# Designing a nanobody against a winged helix domain

This site on a winged helix DNA-binding domain-containing protein poses a mixed chemical problem. Its helices and strands present oily side chains among charged and polar groups, and a binder must cover them while compensating for any hydrogen bonds to water that it displaces.

Target sequence: MYNELDPVLSTPVRLAVVSALIKMKQADFSYLMEITKTTQGNLSHQLKKLNEAEYIEVIKTFKGNYPHTICKLTAKGRKAFEKYVEDIKKYLHL

Starting nanobody: DVQLQESGGGLVQAGGSLRLSCAASGSISSFYAVGWWRQAPGKEREFVARILNSEEIKLADSVKGRFTISIDSAENTLALQMNRLKPEDTAVYYCFAYNIVLYWGQGTQVTVSS

In silico complex, binder last:
């Protein structure tokens, strides 16, 4: 059965962000820029979308006095990714 | 993308005052943090002042009692009032705005002569 893929996870940037956070406790904005190879503005937009879906937590903080954005995967985001993986396996004949 | 533009820099004698302004392409009050850093020649950029959530102010110890930071909602600008200026305040002053992304202005030169 070909289930509809989660539209929140069906973009390369959002999928890459969530996939990275499955393996990591957290990631900062600069690391996510590095792995997604997108613009700063697009990454910010995609993180906002993931946060609105409650798939990630976006933590606005400081290292000393210097701004430092951290992202963490939520339980809801983890479950959504796991379902996405199961659903896409049917499309890939796995 | 947010654009920031500083103004109000210049040359002033020690003991004098300057008021810096930072204009933003977006609403200044919507950022999690806005503020100022500065960089003197041959030194690293250093923190000056910031406002969190348009209400919580932090100032570097070196400028407490002399500098005041504020938001002018009507003009949509961030301001830095600098009083009793010293030669060691000489630097390029950078406005920043922060939400998820950290944005910087291009900087404005402040020179304080003896």
């Amino acid at each position: 059965m070909y289930n509809e893929l989660d539209p929140v996870l069906s973009t390369p940037v959002r999928l890459a962000v969530v996939s990275a956070l499955i393996k990591m406790k957290q990631a900062d904005f600069s690391y996510l820029m590095e792995i997604t190879k997108t613009t700063q503005g697009n990454l910010s937009h995609q993180l906002k979308k993931l946060n609105e879906a409650e798939y990630i937590e976006v933590i606005k903080t400081f290292k000393g006095n210097y701004p430092h954005t951290i992202c963490k995967l939520t339980a809801k985001g983890r479950k959504a990714f796991e379902k996405y993986v199961e659903d896409i396996k049917k499309y890939l004949h796995l | 993308d947010v654009q920031l533009q500083e103004s109000g820099g210049g040359l002033v004698q020690a003991g004098g005052s300057l008021r810096l302004s930072c204009a933003a392409s977006g609403s200044i009050s919507s950022f999690y943090a806005v503020g100022w850093w500065r960089q003197a020649p041959g030194k690293e950029r250093e923190f000056v002042a910031r406002i969190l959530n348009s209400e919580e102010i932090k100032l570097a110890d070196s400028v407490k009692g002399r500098f005041t930071i504020s938001i002018d909602s009507a003009e949509n600008t961030l301001a830095l009032q600098m009083n009793r200026l010293k030669p060691e305040d000489t630097a390029v002053y950078y406005c920043f705005a922060y939400n998820i992304v950290l944005y910087w202005g291009q900087g404005t030169q402040v020179t304080v002569s003896s």

All structures and binding effects here are inferred by computation, not observed. Numbering is sequential along each chain rather than by antibody convention.

Initially, the nanobody's CDR3 loop meets both helices and strands, while CDR1, CDR2 and framework residues contact the target between Lys60 and Tyr66. Mutations are always in the binder, and each mutant is compared with the template, the best design so far.

1. Tyr32→Ile, Tyr98→Trp and Asn99→Arg together rank far worse. In the template, Tyr32 rests against target Lys60 and Phe62, Tyr98 hydrogen-bonds to the target's strands, and Asn99 bonds to target Lys60. The mutant has no reliable modelled placement, so crowding by tryptophan and repulsion between arginine and lysine are only possibilities.

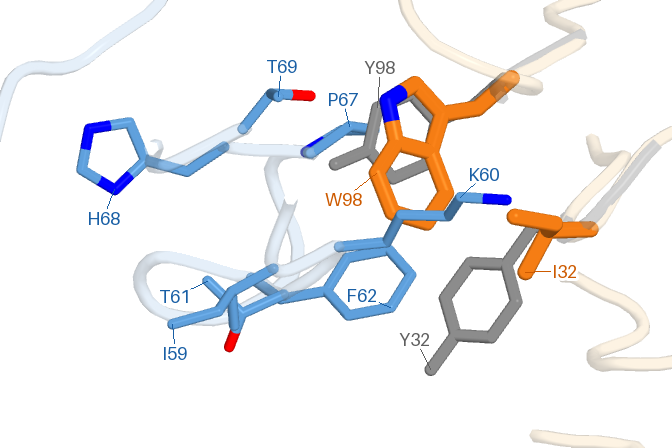
Tyr98→Trp and Tyr32→Ile are laid onto the template's pose, with old side chains gray, new ones orange, and target residues, including Lys60, Phe62 and Thr69, blue. Dashes in these pictures mark polar contacts in a single prediction; some don't hold up in repeat predictions, and the text doesn't count them.

2. Tyr98→Val alone is predicted to weaken binding greatly. The tyrosine lies against target Lys60 and Pro67 and hydrogen-bonds to the target backbone at Thr61, His68 and Thr69, plus the Thr69 side chain. No dependable complex emerges with valine, presumably because it lacks both the reach and the hydroxyl.

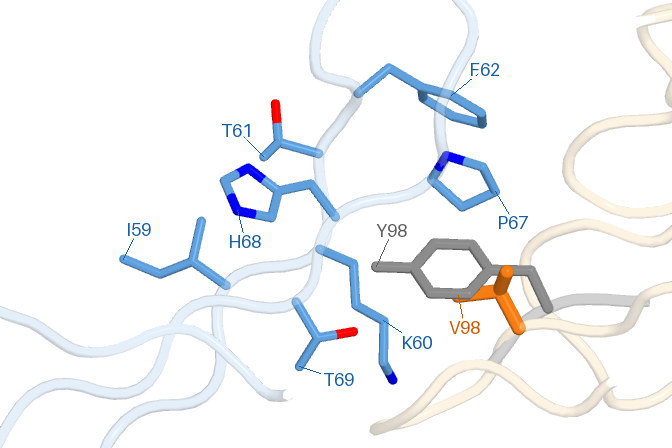
Tyr98→Val is shown with target Thr61, Pro67, His68 and Thr69.

3. Tyr98→Arg ranks far worse, leaving the binding geometry uncertain. Arginine is long and donates hydrogen bonds, but that seems insufficient. Its flexible chain may fit poorly where the ring sits, and it brings positive charge toward target Lys60.

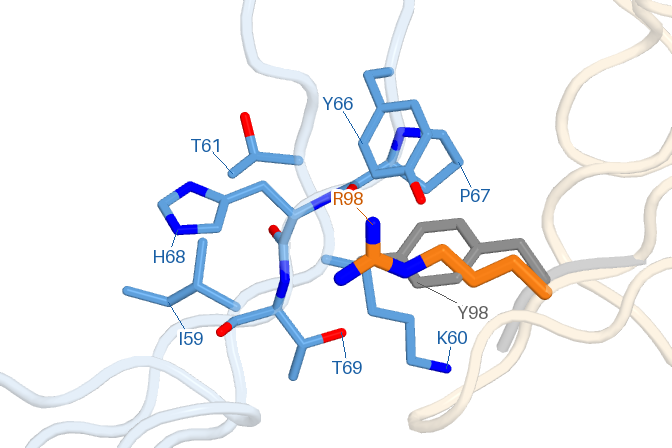
Tyr98→Arg is laid onto the template's pose near target Lys60, Pro67 and Thr69.

4. Ser54→Asn, Asn99→Gly and Val101→Leu are jointly expected to hurt. Position 54 makes no lasting contact either way. Leu101 adds target Ser44, and binder Arg50 and Tyr98 gain target Phe62. However, glycine forfeits the hydrogen bond to target Lys60, and binder Ile100 loses target Phe29. These losses plausibly outweigh the gains.

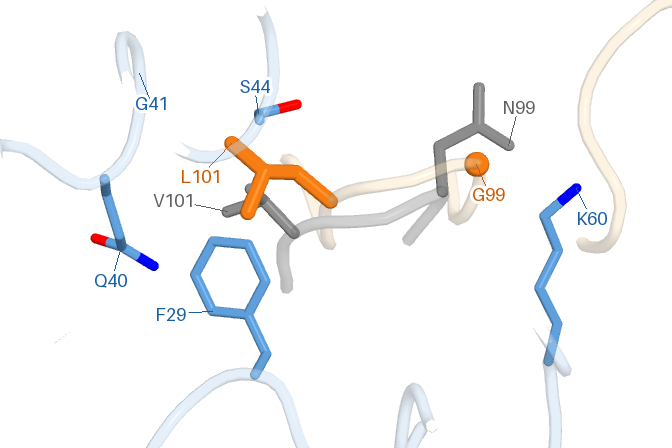
Val101→Leu and Asn99→Gly appear with target Phe29, Gln40, Ser44 and Lys60.

5. With Tyr32→Ile, Asn99→Phe and Leu102→Lys, the mutant ranks far worse. Its placement is unresolved, but phenylalanine cannot keep the hydrogen bond to target Lys60, and lysine puts charge where leucine covers target Tyr66 and Pro67. Losing the ring at 32 could also contribute.

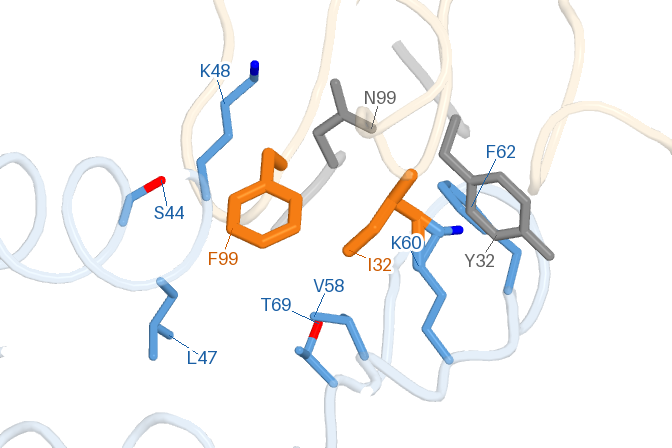
Asn99→Phe and Tyr32→Ile are drawn with target Lys48, Lys60 and Phe62.

6. Leu52→Phe, Ile100→Leu and Leu102→Met are predicted to weaken binding. Positions 52 and 102 keep their partners, while Leu100 trades target Phe29 for Leu47. Target Phe62 gains binder Arg50 but loses binder Tyr32, and binder Tyr98 loses its bond to the target's Thr61 backbone. Even conservative changes can apparently unsettle neighbours, though none is isolated here.

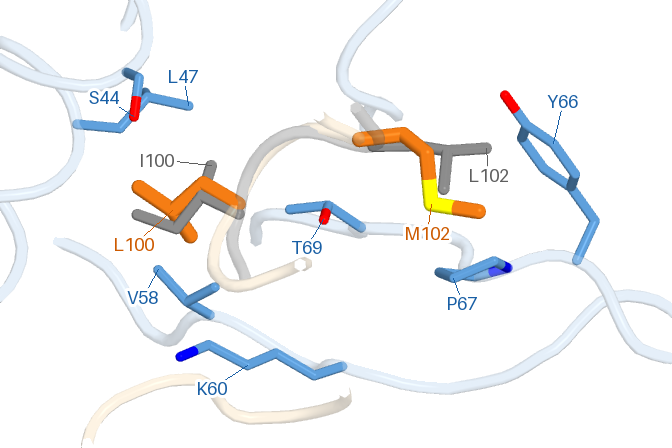
Ile100→Leu and Leu102→Met are shown with target Leu47, Val58, Tyr66 and Pro67.

7. Combining Tyr98→Arg, Ile100→Phe and Leu102→Ile is expected to hurt badly. There is no trustworthy structure to inspect. Since Arg98 alone has a similar effect, this says little about the other mutations.

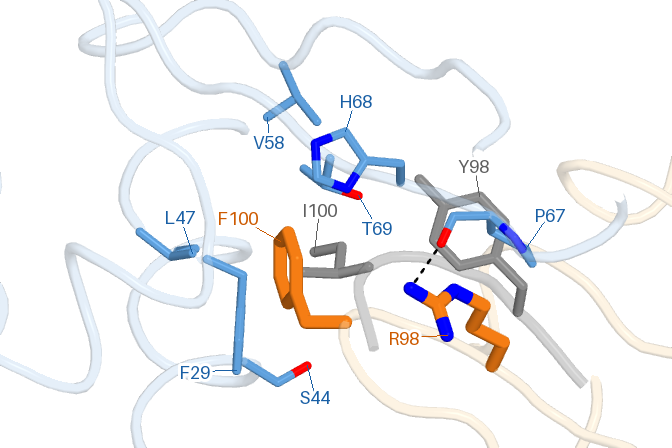
Ile100→Phe and Tyr98→Arg appear beside target Phe29, Leu47, Pro67 and Thr69.

8. Ser29→Leu, Tyr32→Phe and Val101→Leu rank better, and all three enter the template. Binder position 29 has no stable contact before or after, and Phe32 retains target Lys60 and Phe62 without a hydroxyl. Leu101 keeps target Phe29 and Gln40 while reaching Ser44, and binder Arg50 gains target Phe62. Fuller packing may explain the gain, but no single mutation can be credited.

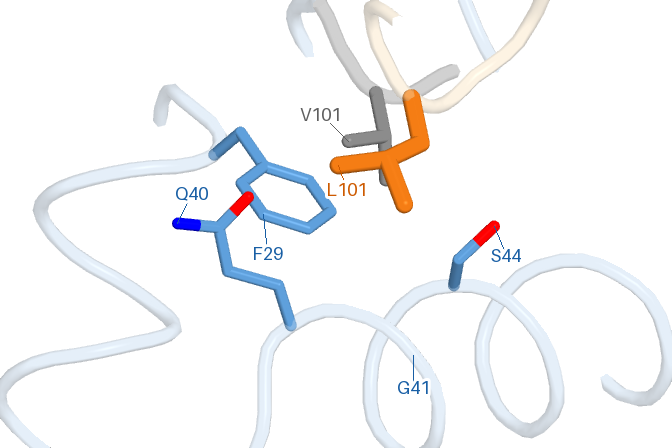
Val101→Leu is shown with target Phe29, Gln40, Gly41 and Ser44.

9. Leu101→Phe is predicted to weaken binding. The ring still meets target Phe29 and Gln40 but loses Ser44, suggesting that branched leucine follows this helical surface better than a larger, flat side chain.

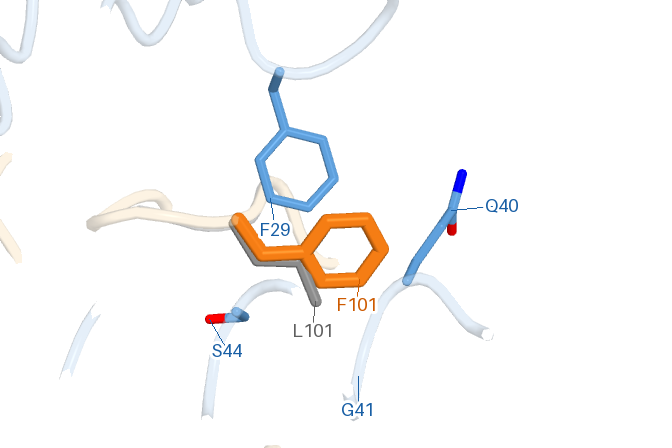
Leu101→Phe is drawn beside target Phe29, Gln40 and Ser44.

10. The mutant carrying Phe32→Leu, Tyr98→Phe and Asn99→Gly ranks far worse and cannot be placed reliably. Phe98 preserves the ring but lacks the hydroxyl for bonding to the target's strands, and Gly99 has no side chain to offer target Lys60. Lost hydrogen bonds are a reasonable suspect, although the hydroxyl's contribution is not isolated.

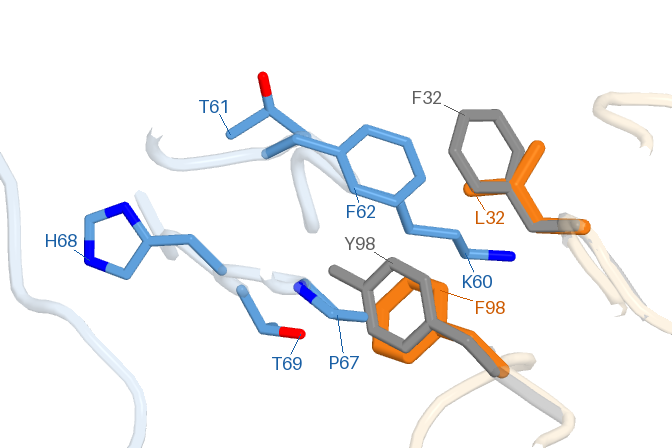
Tyr98→Phe and Phe32→Leu are laid onto the template's pose near target Lys60, Phe62 and Thr69.

11. Ile100→Tyr is expected to hurt severely. The template's isoleucine nestles among target Phe29, Ser44, Leu47, Lys48 and Val58. Tyrosine keeps most of these and hydrogen-bonds to target Asn51, but gives up Phe29, while binder Tyr98 loses its bond to the target's Thr61 backbone. The bulky ring probably displaces the loop.

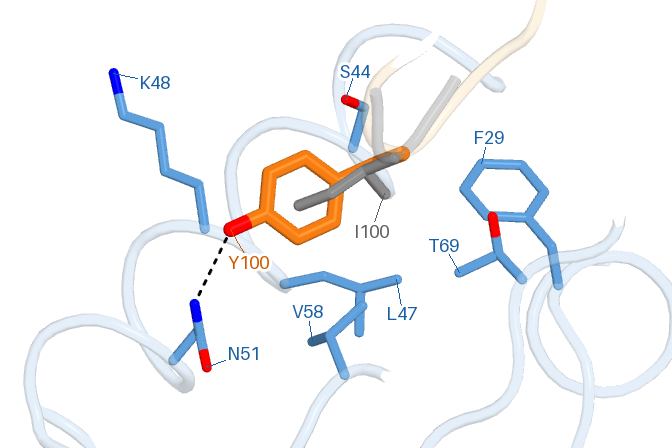
Ile100→Tyr appears with target Phe29, Leu47, Asn51 and Val58.

12. Leu102→Arg ranks worse. Arginine maintains packing against target Tyr66 and Pro67 and adds hydrogen bonds to the former and the latter's backbone. Yet binder Tyr98 again loses its bond to target Thr61. The new bonds may not repay that loss and the cost of stripping water from a charge.

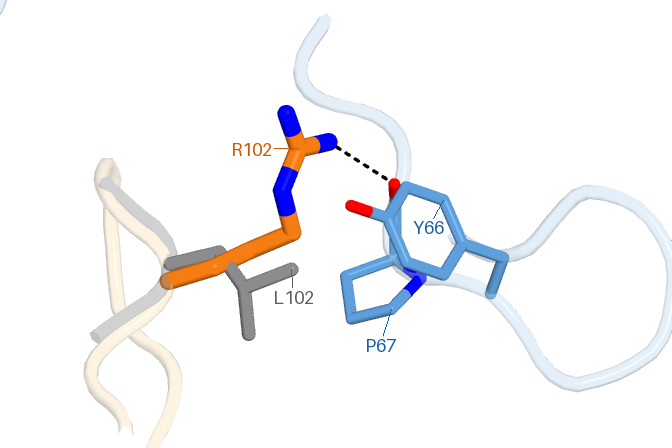
Leu102→Arg is shown beside target Tyr66 and Pro67.

13. Ala33→Pro, Leu52→Phe and Tyr98→Asn are predicted to weaken binding sharply, with no convincing arrangement of the complex. In the template, Ala33 grazes target Phe62 and Leu52 leans on it. Asparagine is probably too short to replace Tyr98, and proline may distort the binder's backbone.

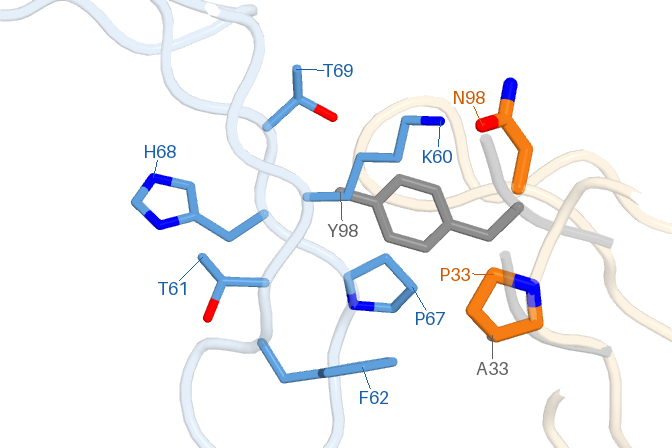
Tyr98→Asn and Ala33→Pro are laid onto the template's pose near target Thr61, Phe62 and Pro67.

14. Asn99→Asp is predicted to strengthen binding and joins the template. The hydrogen bond to target Lys60 becomes a salt bridge. Aspartate has nearly the same shape as asparagine, so it likely adds electrostatic attraction without disturbing the packing.

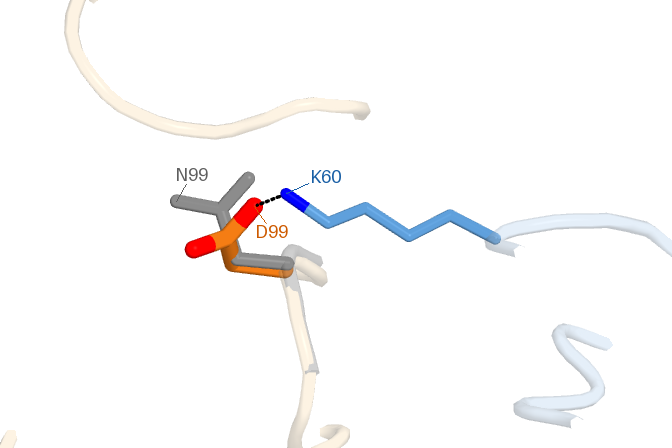
Asn99→Asp is drawn with target Lys60.

15. Asp99→Gly ranks far worse. The salt bridge disappears, leaving only a glancing contact with target Lys60, and binder Ile100 loses target Phe29, as in mutant 4. Besides removing charge, glycine may loosen the loop that positions its neighbour.

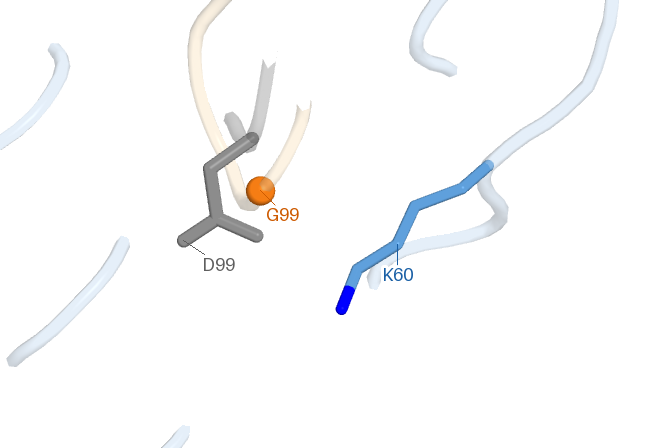
Asp99→Gly appears beside target Lys60.

16. Together, Ala33→Met, Ile100→Val and Leu101→Gln are expected to hurt greatly. Met33 reaches target Phe62 and Pro67, but binder Phe32, Arg50 and Leu52 all lose Phe62, perhaps crowded away. Val100 loses target Val58, and Gln101 loses target Ser44. A new salt bridge from binder Asp99 to target Lys48 apparently cannot compensate.

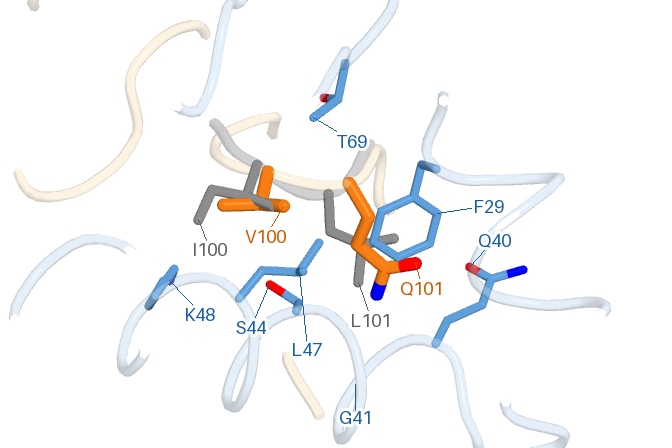
Ile100→Val and Leu101→Gln are shown with target Phe29, Gln40, Ser44 and Lys48.

The best design overall is mutant 14, which ranks better than the start and has a confidently predicted interface. It carries Ser29→Leu, Tyr32→Phe, Asn99→Asp and Val101→Leu.

Final sequence: DVQLQESGGGLVQAGGSLRLSCAASGSILSFFAVGWWRQAPGKEREFVARILNSEEIKLADSVKGRFTISIDSAENTLALQMNRLKPEDTAVYYCFAYDILLYWGQGTQVTVSS

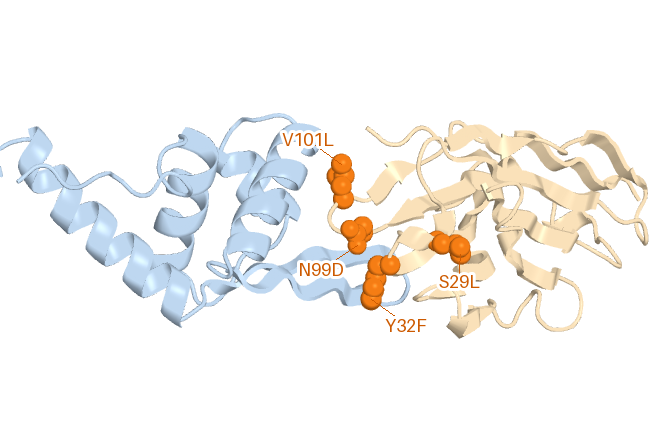
The final complex shows the target in pale blue, the binder in pale orange, and side chains that differ from the start as orange spheres.

The predictions favor an interface carried by CDR3. Position 98 needs tyrosine, pairing a ring for packing with a hydroxyl for the target's strands; every mutant replacing it ranks far worse. Aspartate suits 99, opposite target Lys60. Branched hydrophobic residues suit the next positions: Ile100 between target Phe29 and Val58, Leu101 against target Gln40 and Ser44, and Leu102 over target Tyr66 and Pro67. Around them, binder Phe32, Arg50 and Leu52 cover target Phe62, while binder Trp37, Phe47, Lys58 and Trp104, never varied, meet target Asn65 or Tyr66.

The predictions disfavor glycine at 99, aromatic rings at 100 or 101, and positive charge at 98 or 102. They also caution against gaining a polar contact at the expense of existing packing or the hydrogen bonds of binder Tyr98.